Mutational analysis of a nanobody against a putative phage metallopeptidase

The target was a putative phage metallopeptidase domain-containing protein.

Target sequence: MKFESAEDIQKRMRFIVEKTGLGYINPRKIICYRSFETSTRARARIWAFPKIWQDALKVEPHYIIEVISEKFDRLNQSEKDRTLIHELLHIPKNFSGALLPHRTKGRAINSRVIDYLYARLER

Starting nanobody, numbered sequentially along the chain: QVQLQESGGGLVQAGGSLRLSCAASGSTRSIGNVGWYRQAPGKQRELVAVIFVILTIYADSVKGRFTISRDNAKNTVYLQMDSLRPEDTAVYYCNALDQSIGSQSYWGQGTQVTVSS

The predicted pose of the binder on its target:
Amino acid sequence: MKFESAEDIQKRMRFIVEKTGLGYINPRKIICYRSFETSTRARARIWAFPKIWQDALKVEPHYIIEVISEKFDRLNQSEKDRTLIHELLHIPKNFSGALLPHRTKGRAINSRVIDYLYARLER
Amino acid sequence: QVQLQESGGGLVQAGGSLRLSCAASGSTRSIGNVGWYRQAPGKQRELVAVIFVILTIYADSVKGRFTISRDNAKNTVYLQMDSLRPEDTAVYYCNALDQSIGSQSYWGQGTQVTVSS
């Protein structure tokens, strides 16, 4: 498995946060990278920086968005944006370094919410 | 399940360099999230550097002198320690976090670093 920084995804993620009004997300605390030859079926994943390390190093919460090149890069722009919106919705409103579970809460990680937020990019 | 082994410690003069290794066995996928800690005699264990996927963060006391890196092929994380000072003398431990099993973490046995003035 190979990684590289994803400046294009970083720039697009910042644009999405600004346009969708997800004001609780600090894009400077989100690091984007591209992975290759992964064993996952996912298009993207989000990681939270562990709390015990935040406490020990006295750093604020950070998140990492990984796009899986073989699955993500062949998507059209609409699908890419929706994928990134999906990952961002795992970030709780208190920006705590925790991750909202997709399946247990139903707290707005569904296609209807994603479509609503995506429509705001079309302006 | 995961077994961690540190190596690469030793005696070195101030200003010198050492490279520590943290090799993992028993799981091939969980070495991605590693912290290096150190403990000097009579002091509490402190975190000095972490690697979290591609993100690296350092304690202020080691910034610019220590570099953490990973070799996925060897399932090994390294701590390159340059411009060593007597205050870097400690037992160095690696700790891996296995996010797939919640709060589980794994420690190595430690490797001694002694920096003489």

Binding was never measured; every structure and effect described here came from a computational prediction.

The mutant Asn33Asp, in CDR1 of the binder, underperformed the starting design in silico by a wide margin. Asn33 had rested against target Trp53, whereas the mutant could not be placed reliably on the target. Aspartate is nearly the same shape as asparagine, which suggested that a negative charge was poorly tolerated beside the indole ring.

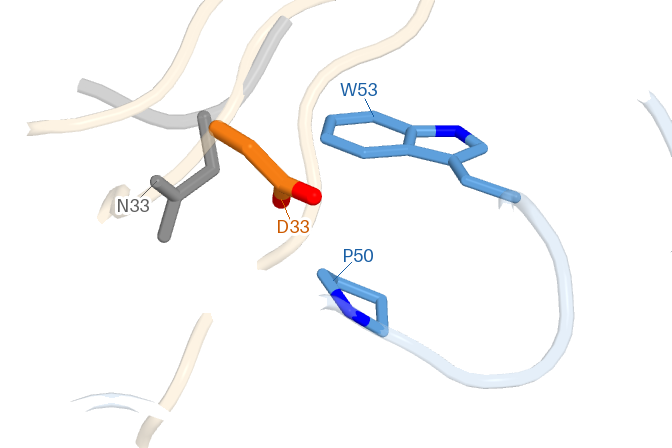
Asn33Asp overlaid on the earlier pose near target Pro50 and Trp53, with the old side chain gray, the new one orange and target residues blue. Here and below, any dashes link polar atoms that lie close in one sampled model; the text follows the consensus of the predictions, so the two can differ.

Val34Asn/Gly35Val, also in CDR1, was computed to be strongly unfavorable. Both original residues only grazed target Trp53, yet the mutant had no dependable binding mode. Either a polar group at position 34 or added bulk at position 35 may have disturbed the base of the loop.

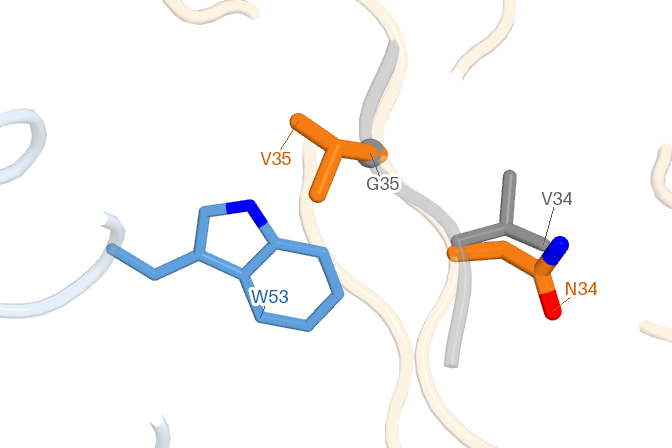
Val34Asn/Gly35Val overlaid on the earlier pose, with target Trp53.

The single mutant Gly35Tyr underperformed severely in silico. In place of the light contact between Gly35 and target Trp53, no well-defined complex emerged. Together with the preceding mutant, this suggested that position 35 had little room for a side chain.

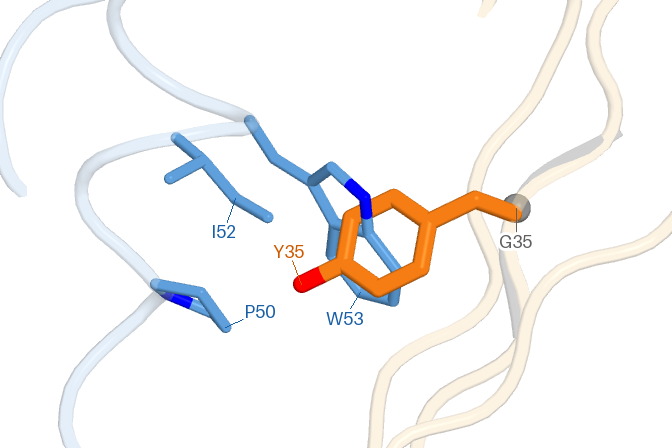
Gly35Tyr overlaid on the earlier pose, with target Pro50, Ile52 and Trp53.

In CDR2, Ile54Lys was computed to be about neutral and was not kept. Isoleucine had packed against target Phe3 and Tyr33, while lysine merely brushed target Ser5. Elsewhere, binder Leu55 lost target Ile64, binder Ser30 met target Met1, and binder Arg29 approached the similarly charged target Arg45. Gains and losses may have roughly cancelled.

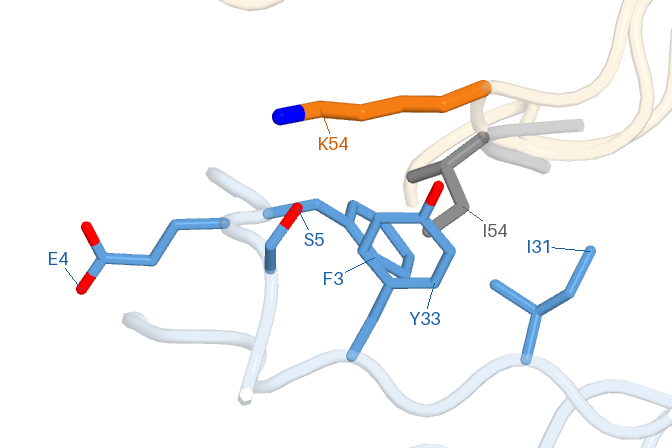
Ile54Lys with target Phe3, Ser5 and Tyr33.

At the same position, Ile54Arg was computed to be highly unfavorable. The packing against target Phe3 and Tyr33 gave way to an uncertain placement of the whole binder. Since lysine had been tolerated, positive charge alone could not explain this; the larger guanidinium group was perhaps harder to accommodate.

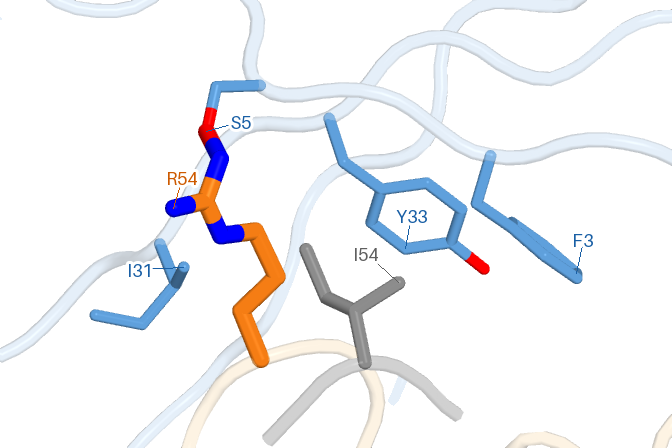
Ile54Arg with target Phe3, Ser5, Ile31 and Tyr33.

Val34Met/Val53Ile, spanning CDR1 and CDR2, greatly underperformed the starting design in silico. Binder Val34 had lain at the edge of target Trp53, and binder Val53 among target Phe3, Tyr33 and Trp47. No reliable complex was obtained. Both replacements were hydrophobic but larger, so crowding at either site was a plausible cause.

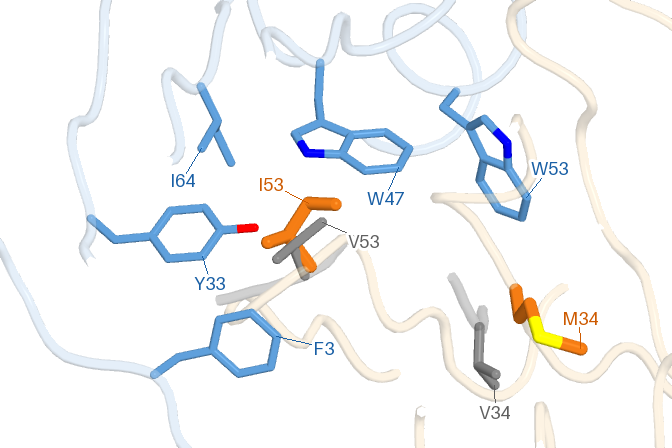
Val34Met/Val53Ile with target Phe3, Tyr33, Trp47 and Trp53.

The CDR3 mutant Gln104Arg outperformed the starting design in silico and became the best design so far. Neither glutamine nor arginine made a persistent contact with the target, and the only other change was that binder Leu55 lost its packing against target Ile64. The contacts did not explain the gain.

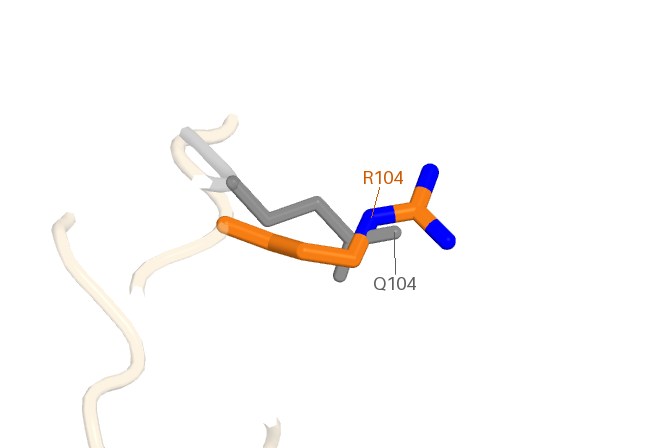
Gln104Arg with the old binder overlaid on the new pose and no target residue near enough to draw.

On this Arg104 background, the CDR2 pair Phe52Asp/Tyr58Glu was computed to be very unfavorable. Phe52 had occupied the middle of the interface, against target Trp47, Ala48, Phe49, Pro50, Trp53 and Ile64, while Tyr58 had skimmed target Leu57. The mutant found no settled position. A carboxylate in the nonpolar site of Phe52 would probably be costly to desolvate, although neither mutation was tested alone.

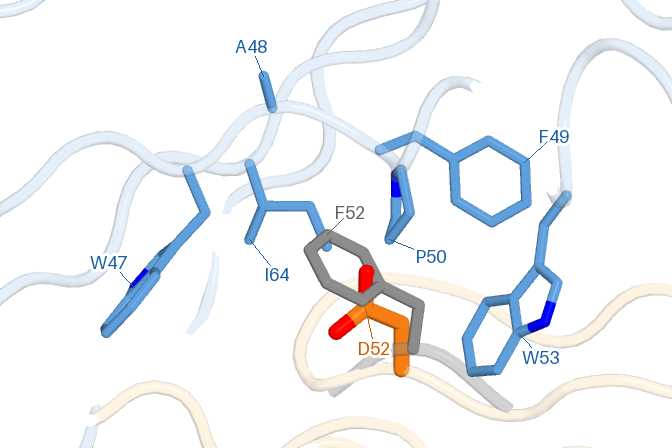
Phe52Asp overlaid on the earlier pose, with target Trp47, Phe49, Trp53 and Ile64.

Leu55Met/Ile57Leu, in CDR2, underperformed the best design so far by a large margin in silico. Methionine kept the contacts of Leu55 with target Phe49 and His62 and added target Ile31. The new leucine, like the isoleucine before it, touched target Phe49, Leu57 and Val59. These largely preserved contacts did not account for the loss.

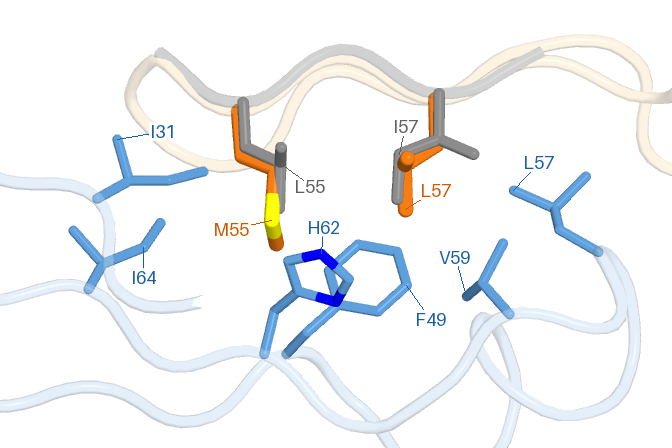
Leu55Met/Ile57Leu with target Ile31, Phe49, Leu57, Val59 and His62.

In CDR1, Asn33Ile was computed to be strongly unfavorable. Asparagine had leaned on target Trp53, but with isoleucine the binder could not be positioned with confidence. No charge was introduced, so shape was a likelier cause: isoleucine branches at its beta carbon and places bulk close to the backbone.

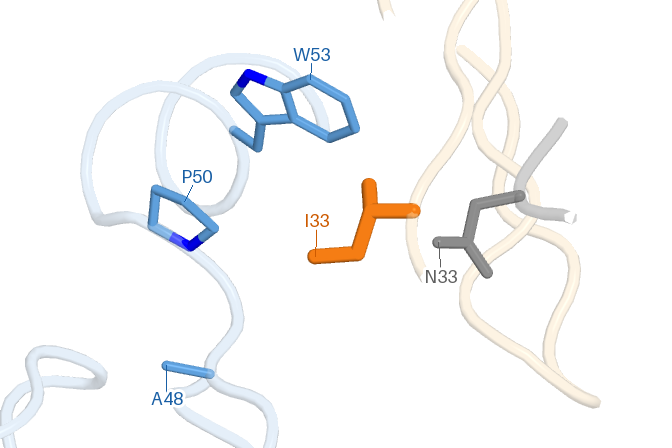
Asn33Ile with target Ala48, Pro50 and Trp53.

The CDR2 mutant Phe52Val underperformed in silico. Valine still reached target Phe49, Trp53 and Ile64, but no longer Trp47, Ala48 or Pro50. Binder Leu55 also lost target Phe49, and binder Arg29 drew near the positive charge of target Arg45. The small side chain apparently left part of the site unfilled.

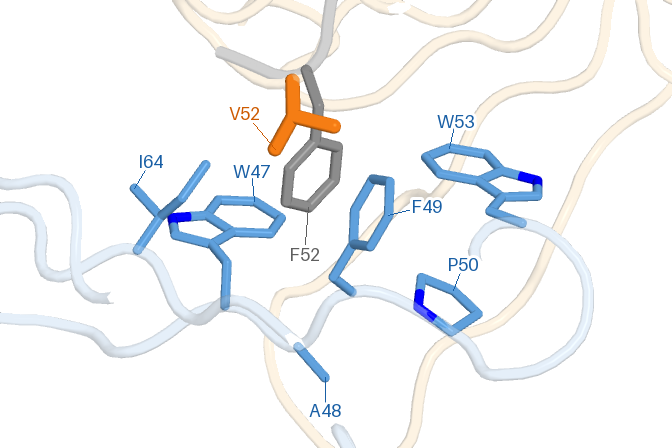
Phe52Val with target Trp47, Ala48, Phe49, Pro50, Trp53 and Ile64.

Phe52Ile was likewise computed to be unfavorable. Isoleucine kept and lost the same partners as valine. Binder Val53 gained packing against target Trp47, but binder Val50 and Leu55 both parted from target Phe49. Hydrophobicity alone thus seemed insufficient at position 52, where the broad aromatic ring covered more of the target.

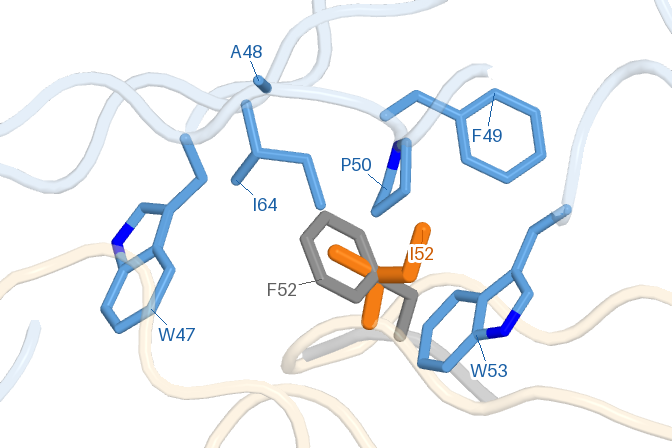
Phe52Ile with target Trp47, Ala48, Phe49, Pro50, Trp53 and Ile64.

Gly32Leu, in CDR1, outperformed the best design so far in silico and was carried forward with Arg104. Glycine had made no lasting contact, whereas leucine lay against target Met1, Phe3 and Trp47. Binder Val53 gained target Trp47, and binder Arg29 reached target Met1, though it also came close to target Arg45. Covering more nonpolar surface probably outweighed any repulsion between the arginines.

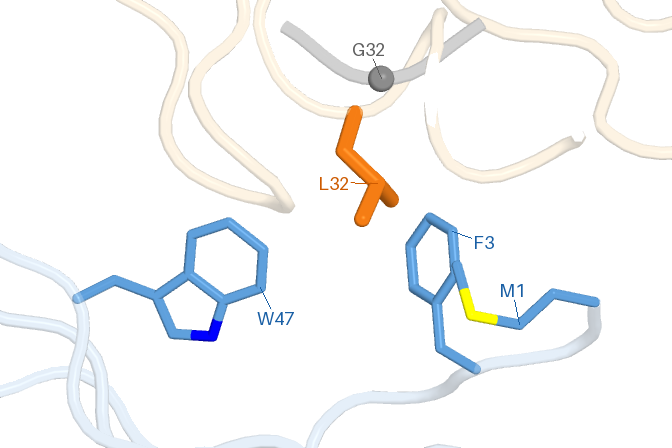
Gly32Leu with target Met1, Phe3 and Trp47.

At the adjacent position, Asn33Leu was computed to be favorable and was also retained. The side chain exchanged target Trp53 for target Trp47. Binder Gln99 gained a hydrogen bond to the backbone of target Ile46, binder Arg29 formed a salt bridge with target Glu37, and binder Leu55 regained target Ile64. In return, binder Phe52 lost target Pro50 and Trp53, and binder Ile54 lost target Ile31. Leucine is uncharged and branches farther from the backbone than isoleucine, which may explain why it fared better than aspartate or isoleucine. However, only leucine was tested alongside Leu32.

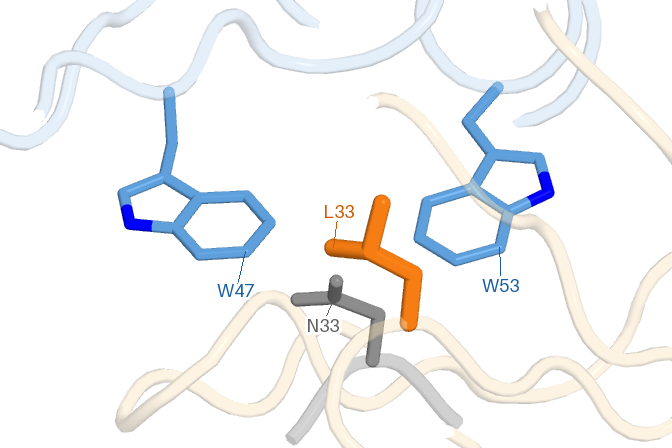
Asn33Leu with target Trp47 and Trp53.

Tyr58Ile/Gln99Met, in CDR2 and CDR3, underperformed in silico. Gln99 had hydrogen bonded to the backbone of target Ile46 and Ala48 while lying against target Trp47 and Leu99, and Tyr58 had lightly touched target Leu57. Neither replacement held a steady contact, although binder Phe52 recovered target Pro50. Methionine cannot reproduce the hydrogen bonds of an amide, which offered a plausible explanation, but the two mutations were not separated.

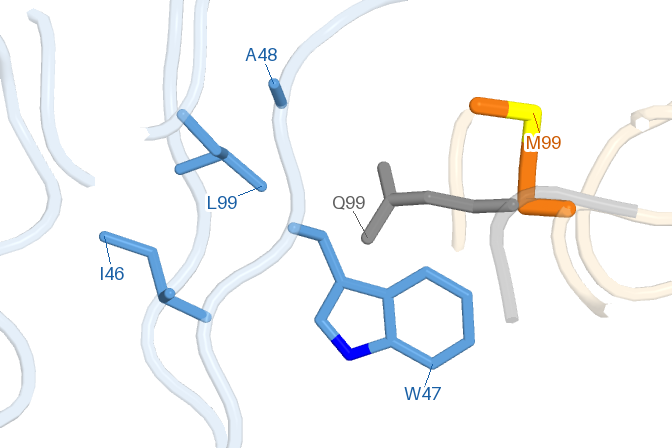
Gln99Met with target Ile46, Trp47, Ala48 and Leu99.

The CDR2 pair Ile57Tyr/Tyr58Thr outperformed the best design so far in silico, and both mutations were kept. Binder Ile57 had contacted target Phe49 and Leu57. The new tyrosine packed against target Phe49, Val59 and His62 and hydrogen bonded to that histidine, while Thr58, like its predecessor, only grazed target Leu57. A ring with a polar tip may suit this partly polar surface, but the gain belonged to the pair.

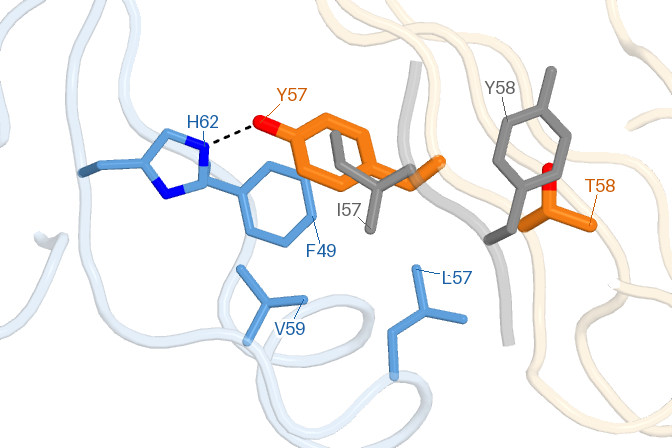
Ile57Tyr/Tyr58Thr with target Phe49, Leu57, Val59 and His62.

Thr28Ser, in CDR1, made essentially no difference in silico and was not adopted. Both residues made only glancing contact with target Met1, so the methyl group of threonine appeared to contribute little.

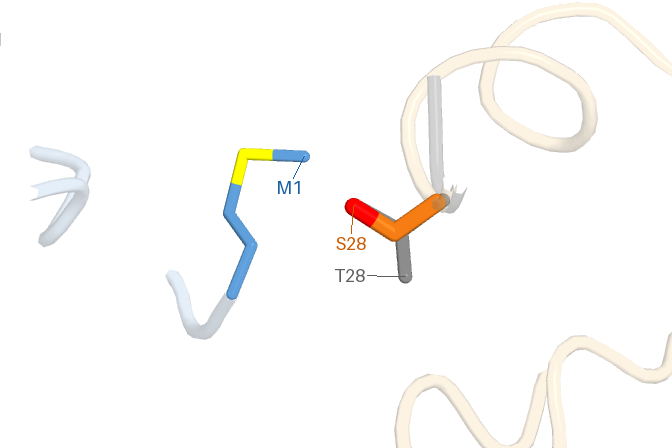
Thr28Ser with target Met1.

The best design overall was Gly32Leu/Asn33Leu/Ile57Tyr/Tyr58Thr/Gln104Arg. It far outperformed the starting nanobody in silico, and its interface was predicted with confidence.

Final sequence: QVQLQESGGGLVQAGGSLRLSCAASGSTRSILLVGWYRQAPGKQRELVAVIFVILTYTADSVKGRFTISRDNAKNTVYLQMDSLRPEDTAVYYCNALDQSIGSRSYWGQGTQVTVSS

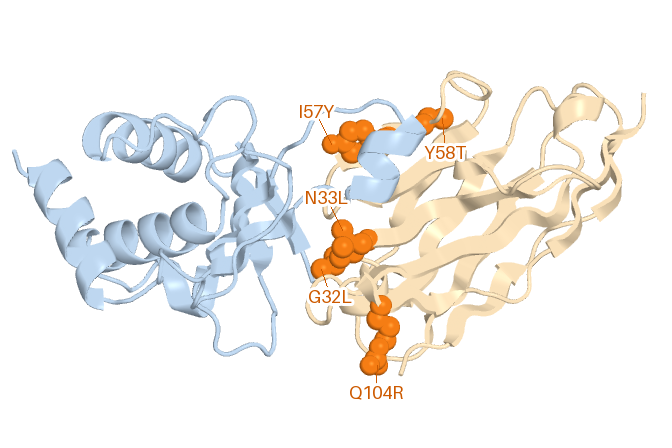
The whole final complex, with the target pale blue, the binder pale orange and side chains that differ from the start as orange spheres.

For this target, the predictions favored broad hydrophobic coverage of the surface formed by its Phe3, Trp47, Phe49, Trp53 and Ile64. On the binder, the center was carried by an aromatic Phe52, flanked by aliphatic Val50, Val53, Ile54 and Leu55. Leucines at binder positions 32 and 33 covered target Trp47, with Leu32 extending to target Met1 and Phe3. Binder Leu97 and the framework residue Leu47 packed against target Trp53, and framework Tyr37 hydrogen bonded to it, although these three were never varied. Polar groups were favored where they had partners: binder Gln99 with the backbone of target Ile46 and Ala48, and binder Tyr57 with target His62. Binder Arg104 was preferred without an evident interface role.

The predictions argued against a smaller aliphatic residue at binder position 52, aspartate or isoleucine at 33, a bulky residue at 35 and arginine at 54. They also disfavored paired mutations that put acids at 52 and 58, replaced Val34 or removed the amide of Gln99. Even the conservative Leu55Met/Ile57Leu was strongly disfavored, suggesting that this surface called for side chains of a particular shape as well as nonpolar character.